# Designing a minibinder against myoferlin

The target is myoferlin, possibly a single domain of it: GSSGSSGMLRVIVESASNIPKTKFGKPDPIVSVIFKDEKKKTKKVDNELNPVWNEILEFDLRGIPLDFSSSLGIIVKDFETIGQNKLIGTATVALKDLTGDQSRSLPYKLISLLNEKGQDTGATIDLVIGYDPPSGPSSG

The starting binder: NKVRRELRELKKNFAEEVREVYKIIEKRPSEAAERALRRLIREVLKEFRRFENSGEKDEKKMDRLQYRVRQLIKEFRRELERALQ

Co-folded model of the target and the binder:
Amino acid sequence: GSSGSSGMLRVIVESASNIPKTKFGKPDPIVSVIFKDEKKKTKKVDNELNPVWNEILEFDLRGIPLDFSSSLGIIVKDFETIGQNKLIGTATVALKDLTGDQSRSLPYKLISLLNEKGQDTGATIDLVIGYDPPSGPSSG
Amino acid sequence: NKVRRELRELKKNFAEEVREVYKIIEKRPSEAAERALRRLIREVLKEFRRFENSGEKDEKKMDRLQYRVRQLIKEFRRELERALQ
Repeated sequence: GSSGSSGMLRVIVESASNIPKTKFGKPDPIVSVIFKDEKKKTKKVDNELNPVWNEILEFDLRGIPLDFSSSLGIIVKDFETIGQNKLIGTATVALKDLTGDQSRSLPYKLISLLNEKGQDTGATIDLVIGYDPPSGPSSG
Repeated sequence: NKVRRELRELKKNFAEEVREVYKIIEKRPSEAAERALRRLIREVLKEFRRFENSGEKDEKKMDRLQYRVRQLIKEFRRELERALQ
């Protein structure tokens, strides 16, 4: 380890529930997580309406702490879509409850996934989001 | 019954998808795309026959059929995308 750090935002993508069936059966859900200009994604889970990923996606904060306006973008897609890339749903997760000068980890359960028109799909996603604030041996 | 209804719906959905692909190929003709589509149709119909000729038909076998059809369509999409570049 090091005595100082640039800060870390850790997103555990746990699971989703009640993803709608497609015309050709169960989808292969994959999750993208977006923080600022950086996008990271899970592996797909084949053939599942209630996928479990339990994957950790980490974002280097580059010395910039979270503030009250910080948020994550969540995009869930199906790999099996024919003729169009088919969105399952999206969410925006406010990070204001993680702000501060101490490391903190919070569950974000049953987050509704919205379709392209902003309507509730009936599907939800569960996350755990951890925040390690930037720090160093001296002010900088 | 439920499995029989699901099979009819799956066949209907596949026929609709084939028609949509023909519209794409009509606008951008490609021998590779047509060959890929013929292969897709042949393989999917083979899966339907295997399911229909199987003994006991239950939801587990229907789920496997849907899964196999979806995998064939995904492979076809990759071939179609390449053929239309």

Binding was never measured, so every structure and outcome here is a computed prediction.

## Candidate 1: R70K

Against the target, the R70K variant is predicted to perform better than the starting design. The start has no reliable bound position. With lysine at position 70, on helix 3, the binder settles against the target's loops, where K70 forms a salt bridge with D28 and hydrogen bonds with N47 and the backbone of K26. Lysine's compact charged tip may fit among these partners better than arginine's broad one. This becomes the template, the best design so far, on which further substitutions are made.

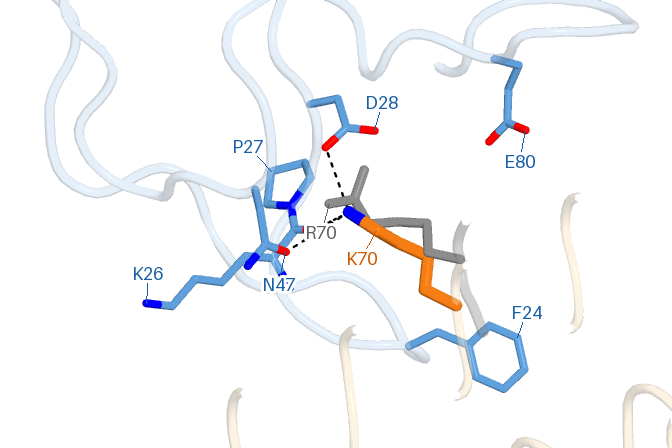
R70K, with the old side chain in gray, the new one in orange and target residues, including K26, D28 and N47, in blue. Here and below, any dashes link polar atoms that lie close in one sampled model; the text follows the consensus of the predictions, so the two can differ.

## Candidate 2: F14I, D63E, Y67F, E81D

If F14I, D63E, Y67F and E81D are introduced, binding is expected to weaken sharply. In the template, F14 on helix 1 grazes target F24. On helix 3, D63 pairs with target K21 and K26, Y67 lies against target N47, and E81 against target I82. The variant has no dependable placement. Each substitution looks mild, but none can be blamed separately, and all are dropped.

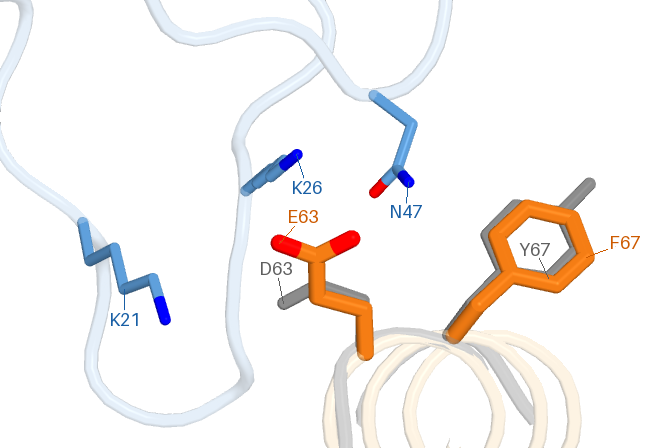
D63E and Y67F laid onto the template's pose, near target K21, K26 and N47.

## Candidate 3: L10I

After L10I, the modelled binder holds the target far more loosely than the template does. L10, on helix 1, rests against target F24, whereas the isoleucine variant finds no convincing pose. Isoleucine is equally hydrophobic but branches nearer the backbone, a difference in shape that this particular template may be unable to absorb. L10 stays.

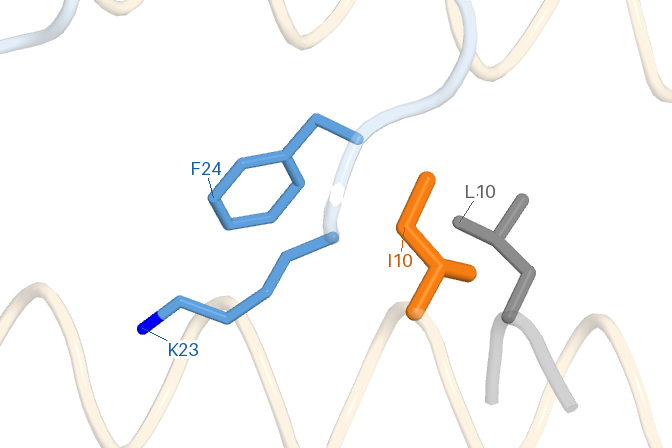
L10I beside target K23 and F24.

## Candidate 4: L10A, Y67S

The prediction for L10A with Y67S suggests much poorer binding. Both shrink side chains that meet the target, L10 at F24 and Y67 at N47, and the docking becomes uncertain. Lost contact surface is a plausible cause, though the two effects cannot be separated. Neither is kept.

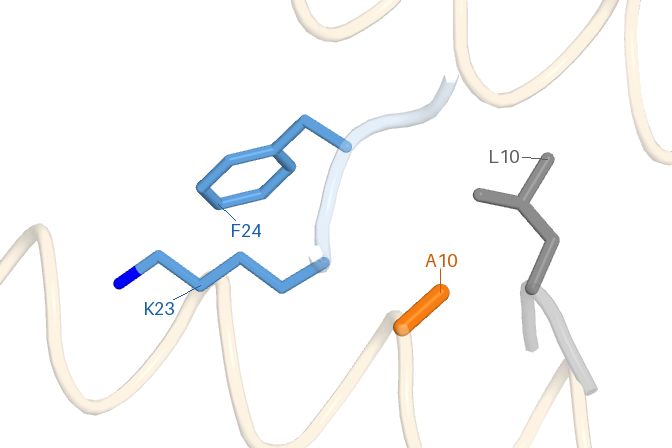
L10A beside target K23 and F24.

## Candidate 5: N13E

The model suggests that N13E leaves affinity much lower than before. N13, on helix 1, hydrogen bonds to the backbone of target K23 and nestles against K23 and F24. With glutamate, no clear pose remains. An acid near a lysine may look attractive, but glutamate is longer than asparagine and cannot donate a hydrogen bond, which may be what this spot requires. N13 is retained.

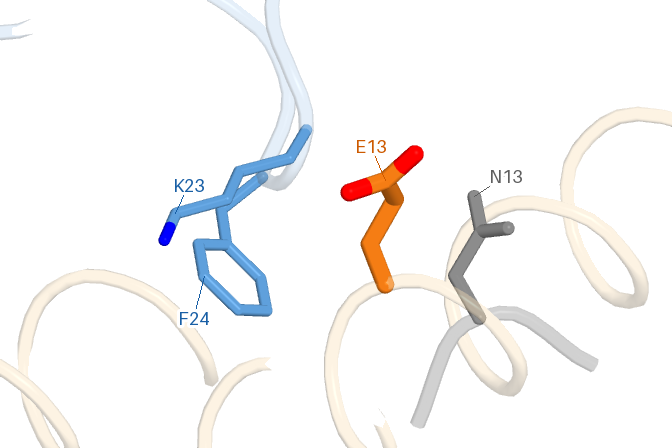
N13E beside target K23 and F24.

## Candidate 6: D63K, K70R

Comparing D63K plus K70R with the template, predicted binding strongly favors the template. D63K puts a positive charge where aspartate paired with target K21 and K26. K70R removes the lysine that links target K26, D28 and N47, restoring the starting arginine. Either could explain why the binder loses its defined position, and both are discarded.

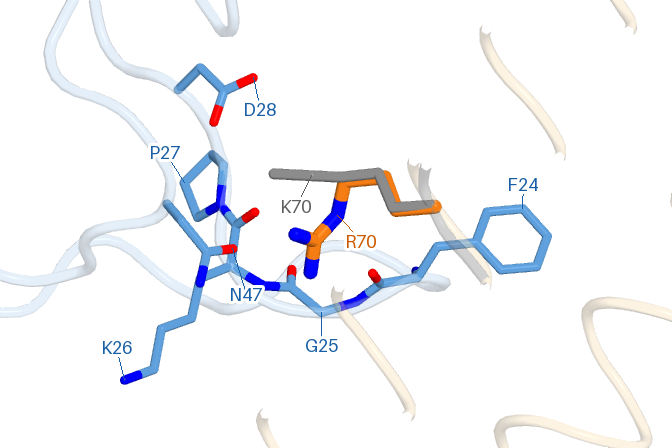
K70R laid onto the template's pose, near target K26, D28 and N47.

## Candidate 7: I73L

The I73L variant is predicted to perform on par with the template. Isoleucine at this helix 3 position contacts target F24, and leucine reaches both F24 and I82. Binder R77 also loses its proximity to the like-charged target K86. These apparent gains bring no clear benefit, suggesting that either hydrophobic shape serves here. The template is unchanged.

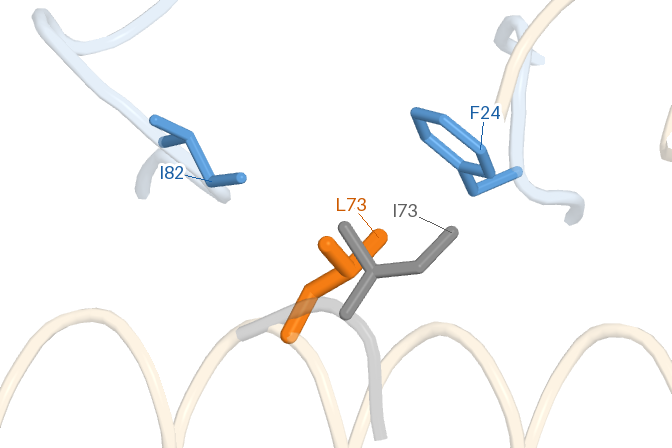
I73L with target F24 and I82.

## Candidate 8: E81H

With E81H in the binder, binding is expected to improve. Position 81, near the end of helix 3, leans against target I82 both before and after, so the contacts alone do not explain the gain. A largely neutral ring may be a better neighbor for a hydrophobic side chain than a charged carboxylate is. H81 joins the template.

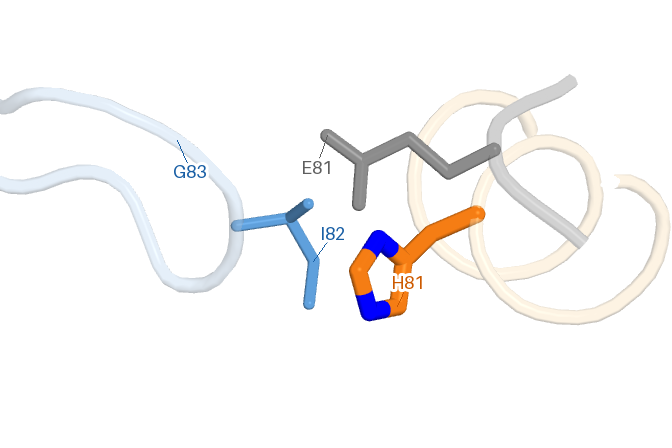
E81H near target I82 and G83.

## Candidate 9: I73V, R78I

After I73V and R78I, the binder is predicted to grip more tightly than the template. V73 keeps the contact with target F24, and binder V69 now meets that ring too. Further along helix 3, R78 contacted target I82, while I78 covers both T81 and I82. Closer nonpolar packing may outweigh a new approach between binder R77 and the like-charged target K23. Neither substitution can take sole credit, and both are carried forward.

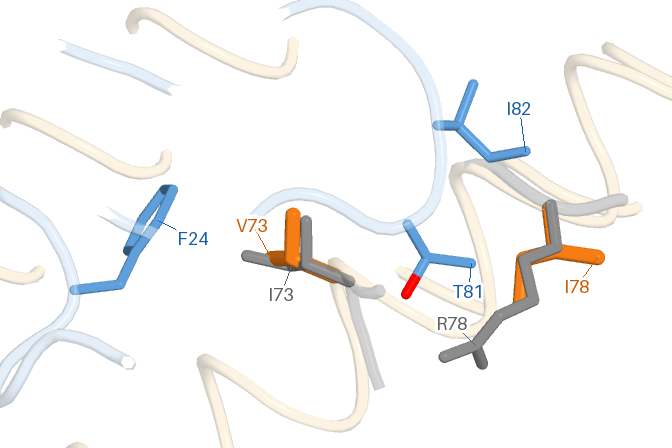
R78I and I73V with target F24, T81 and I82.

## Candidate 10: Y22R, E59Q

Modelling Y22R with E59Q suggests better binding. Binder position 22, on helix 1, has no persistent contact with the target as either residue. Position 59, on helix 3, only brushes target K21, whether glutamate or glutamine. The pair makes the binder more positive, but the contacts offer no explanation for the improvement. Both enter the template.

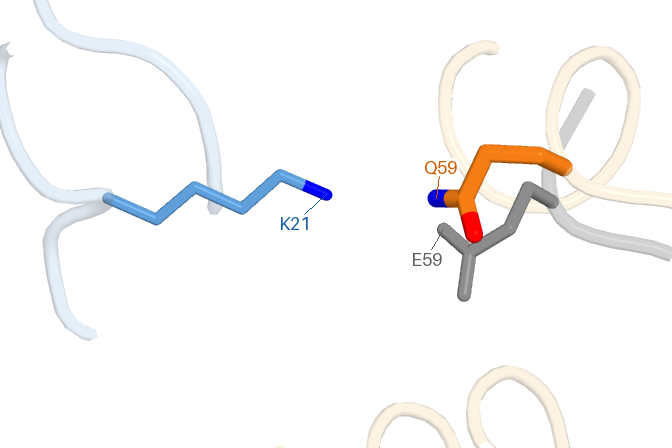
E59Q near target K21.

## Candidate 11: V21S, N53R, Q59E, V73I

The model suggests that V21S, N53R, Q59E and V73I together leave affinity about where it was. Binder positions 21 (helix 1) and 53 (helix 2) stay clear of the target. E59 gains a salt bridge with target K21, and I73 meets target F24 as valine did. Binder N13 gains contact with F24, but binder V69 and E17 lose theirs, and E17 also gives up its salt bridge with target K23. Gains and losses may cancel, and the template stands.

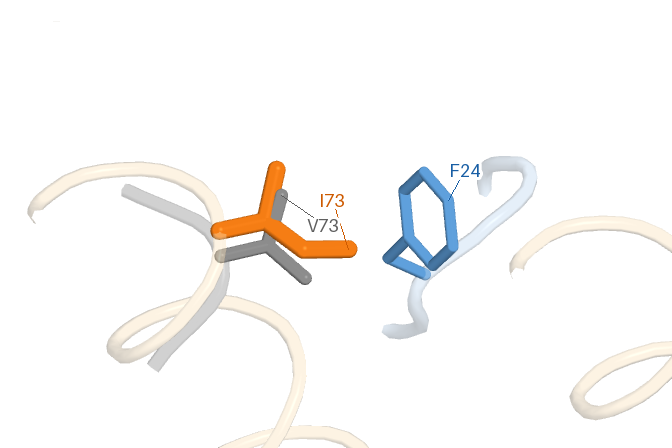
V73I beside target F24.

## Candidate 12: E6R, F14R

Between the E6R, F14R variant and the template, the predicted advantage goes to the template by a wide margin. E6, on helix 1, forms a salt bridge with target K21, and F14 skims target F24. With both turned to arginine, the model cannot place the binder reliably. Repulsion from this lysine-rich loop is a reasonable guess, although losing the hydrophobic F14 could also matter. Both are rejected.

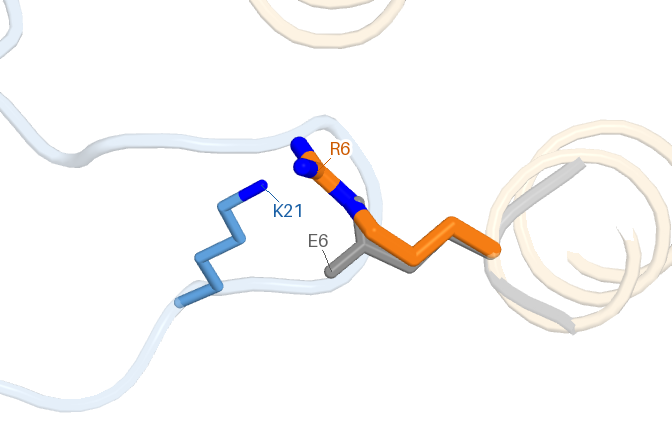
E6R laid onto the template's pose, near target K21.

## Candidate 13: L10I, F14Y

Against the target, the variant with L10I and F14Y is predicted to match the template, roughly. I10 sits against target F24 as leucine did, and Y14, like phenylalanine, makes only glancing contact with it. Binder N13 gains contact with that ring while binder E17 loses it. L10I was very costly in candidate 3, so its effect seems to depend on context: either Y14 or the substitutions adopted since may accommodate it. The template keeps L10 and F14.

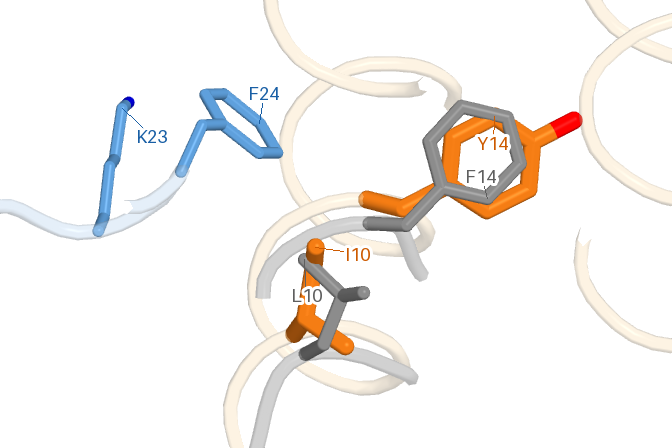
L10I and F14Y near target K23 and F24.

## Candidate 14: Q66D, V69R

If Q66D and V69R are introduced, binding is expected to fall steeply. On helix 3, Q66 hydrogen bonds to target K21 and fits against K21 and G25, while V69 adjoins target F24. The variant has no trustworthy pose. Aspartate may be too short to replace glutamine, and arginine too large and polar to replace valine, but their shares are unknown. Neither is adopted.

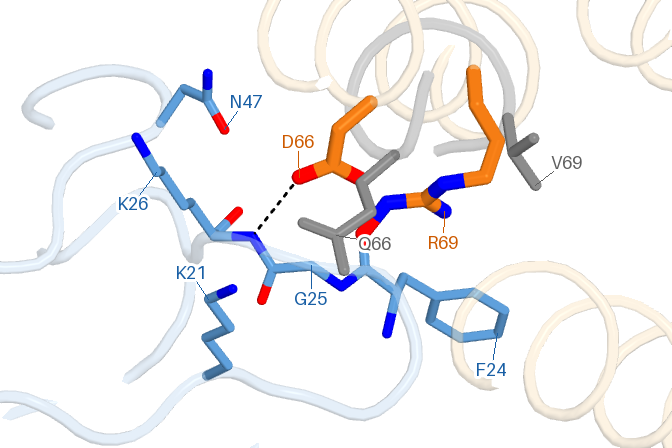
Q66D and V69R near target K21, F24 and G25.

## Candidate 15: V21S, K46R, K60R, Q71M

After V21S, K46R, K60R and Q71M, the modelled binder holds on more tightly than the template does. None of these binder positions, on helix 1 (21), helix 2 (46) and helix 3 (60 and 71), touches the target consistently before or after. Elsewhere, binder N13 gains contact with target F24, and binder E17 loses its salt bridge with target K23. The benefit may be indirect, since these shifts do not clearly account for it. All four are carried forward.

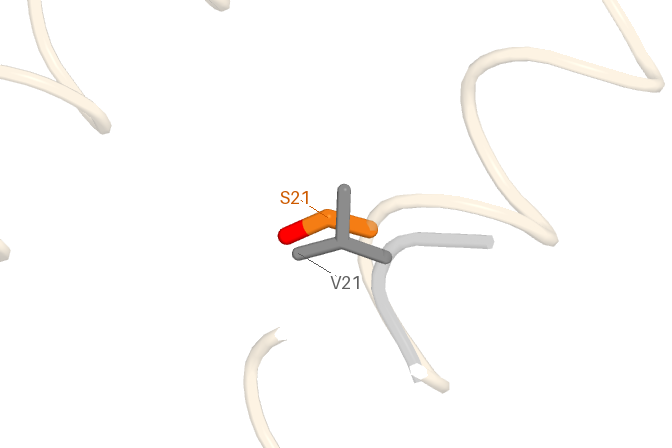
V21S, with no target residue close enough to be drawn.

## Candidate 16: Q66V, Y67L

The calculation for Q66V with Y67L points to far poorer binding. Valine cannot make Q66's hydrogen bond to target K21 and only grazes target F24 and G25. Leucine scarcely reaches target N47, where tyrosine fitted closely. Binder D63 also loses its salt bridges with target K21 and K26, suggesting that this whole stretch of helix 3 loosens. Binder E17 pairs with target K23 again, without rescuing the variant. The template is retained.

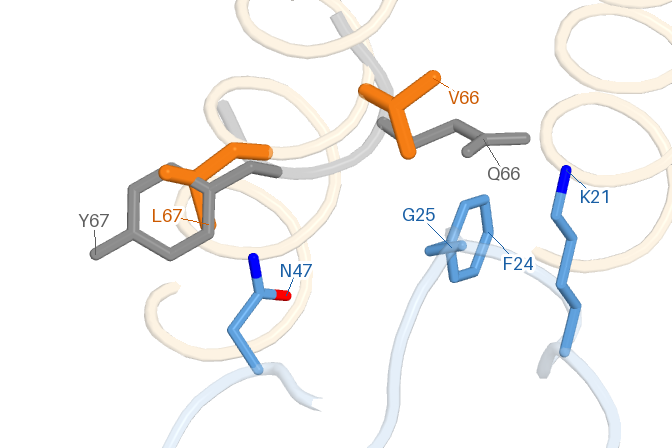
Q66V and Y67L near target K21, F24, G25 and N47.

## Candidate 17: L10E

The model suggests that L10E lowers affinity greatly. Where leucine pressed against target F24, glutamate makes only slight contact with K23 and F24. Binder Q66 also loses its close fit against target K21 and G25, though binder E17 regains its salt bridge with K23. A charged group is probably a poor substitute for a hydrophobic surface beside the ring. L10 stays.

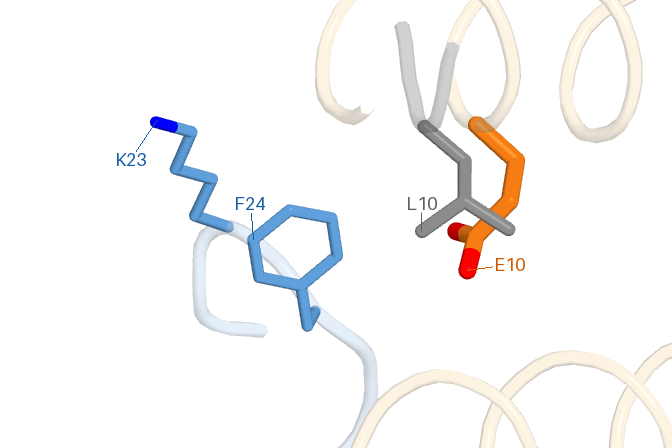
L10E beside target K23 and F24.

## Candidate 18: F14W, K70D, V73L, R77F

Setting F14W, K70D, V73L and R77F against the template, predicted binding heavily favors the template. No credible pose survives. K70D replaces a lysine that contacts target F24, K26, D28 and N47 with an acid likely to repel D28. R77F removes the salt bridge to target E80, while F14W and V73L add bulk near target F24. The charge reversal is a natural suspect, but it is not tested alone. None is kept.

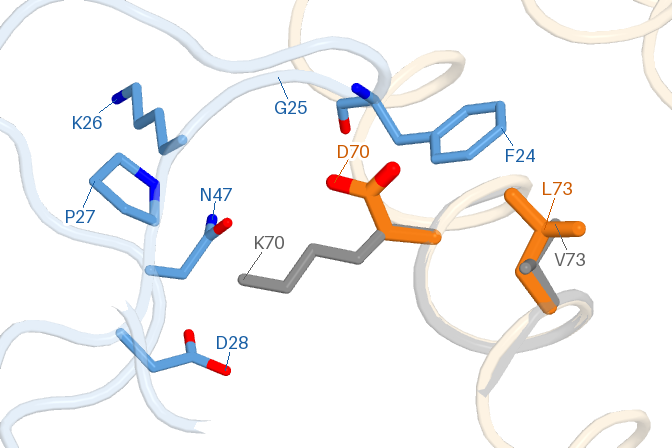
K70D and V73L laid onto the template's pose, near target F24, K26, D28 and N47.

## The final design

Candidate 15 is the best overall, with a confidently modelled interface and far better predicted binding than the start. It carries V21S, Y22R, K46R, E59Q, K60R, R70K, Q71M, I73V, R78I and E81H.

Its sequence: NKVRRELRELKKNFAEEVRESRKIIEKRPSEAAERALRRLIREVLREFRRFENSGEKDQRKMDRLQYRVKMLVKEFRIELHRALQ

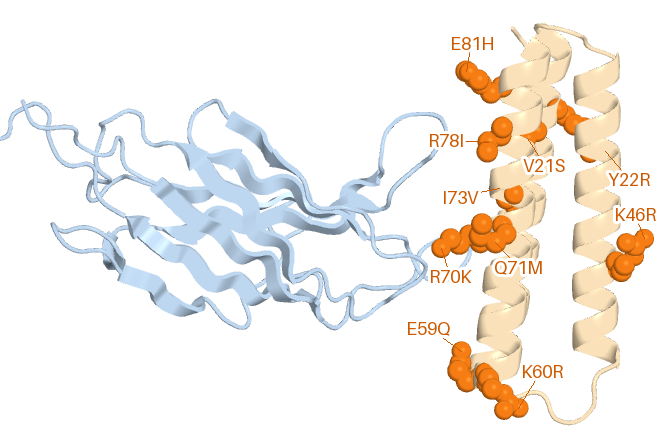
The final complex, with the target in pale blue, the binder in pale orange and side chains that differ from the start as orange spheres.

## What this target wants from a binder

The predictions favor helices 1 and 3 lying against the target's loops, with binder L10, V69 and V73 giving target F24 hydrophobic neighbors. Position 73 accepts valine, isoleucine or leucine in suitable backgrounds. At position 10, leucine is the safest choice and isoleucine depends on context. At a second patch, binder I78 and H81 cover target I82, with I78 also reaching T81.

The polar contacts favor lysine at binder position 70, joining target D28, N47 and the K26 backbone. Binder K74, never varied, meets target D28 and the F79 backbone, and binder R77 pairs with target E80. The target's lysines call for acids: binder E6 faces K21, and D63 faces K21 and K26. Neutral amides suit binder positions 13 and 66, which hydrogen bond to the target's K23 backbone and K21 respectively, and binder Y67 provides a broad surface for target N47.

The predictions argue against glutamate at binder positions 10 and 13, and arginine at 70. Less certainly, because these changes came in groups, they discourage reversing the charges at 6, 63 and 70, shrinking 66 or 67, and putting arginine at 14 or 69. An extra salt bridge alone is no assurance of better predicted binding, and the favored designs preserve both the packing around target F24 and the polar contacts beside it.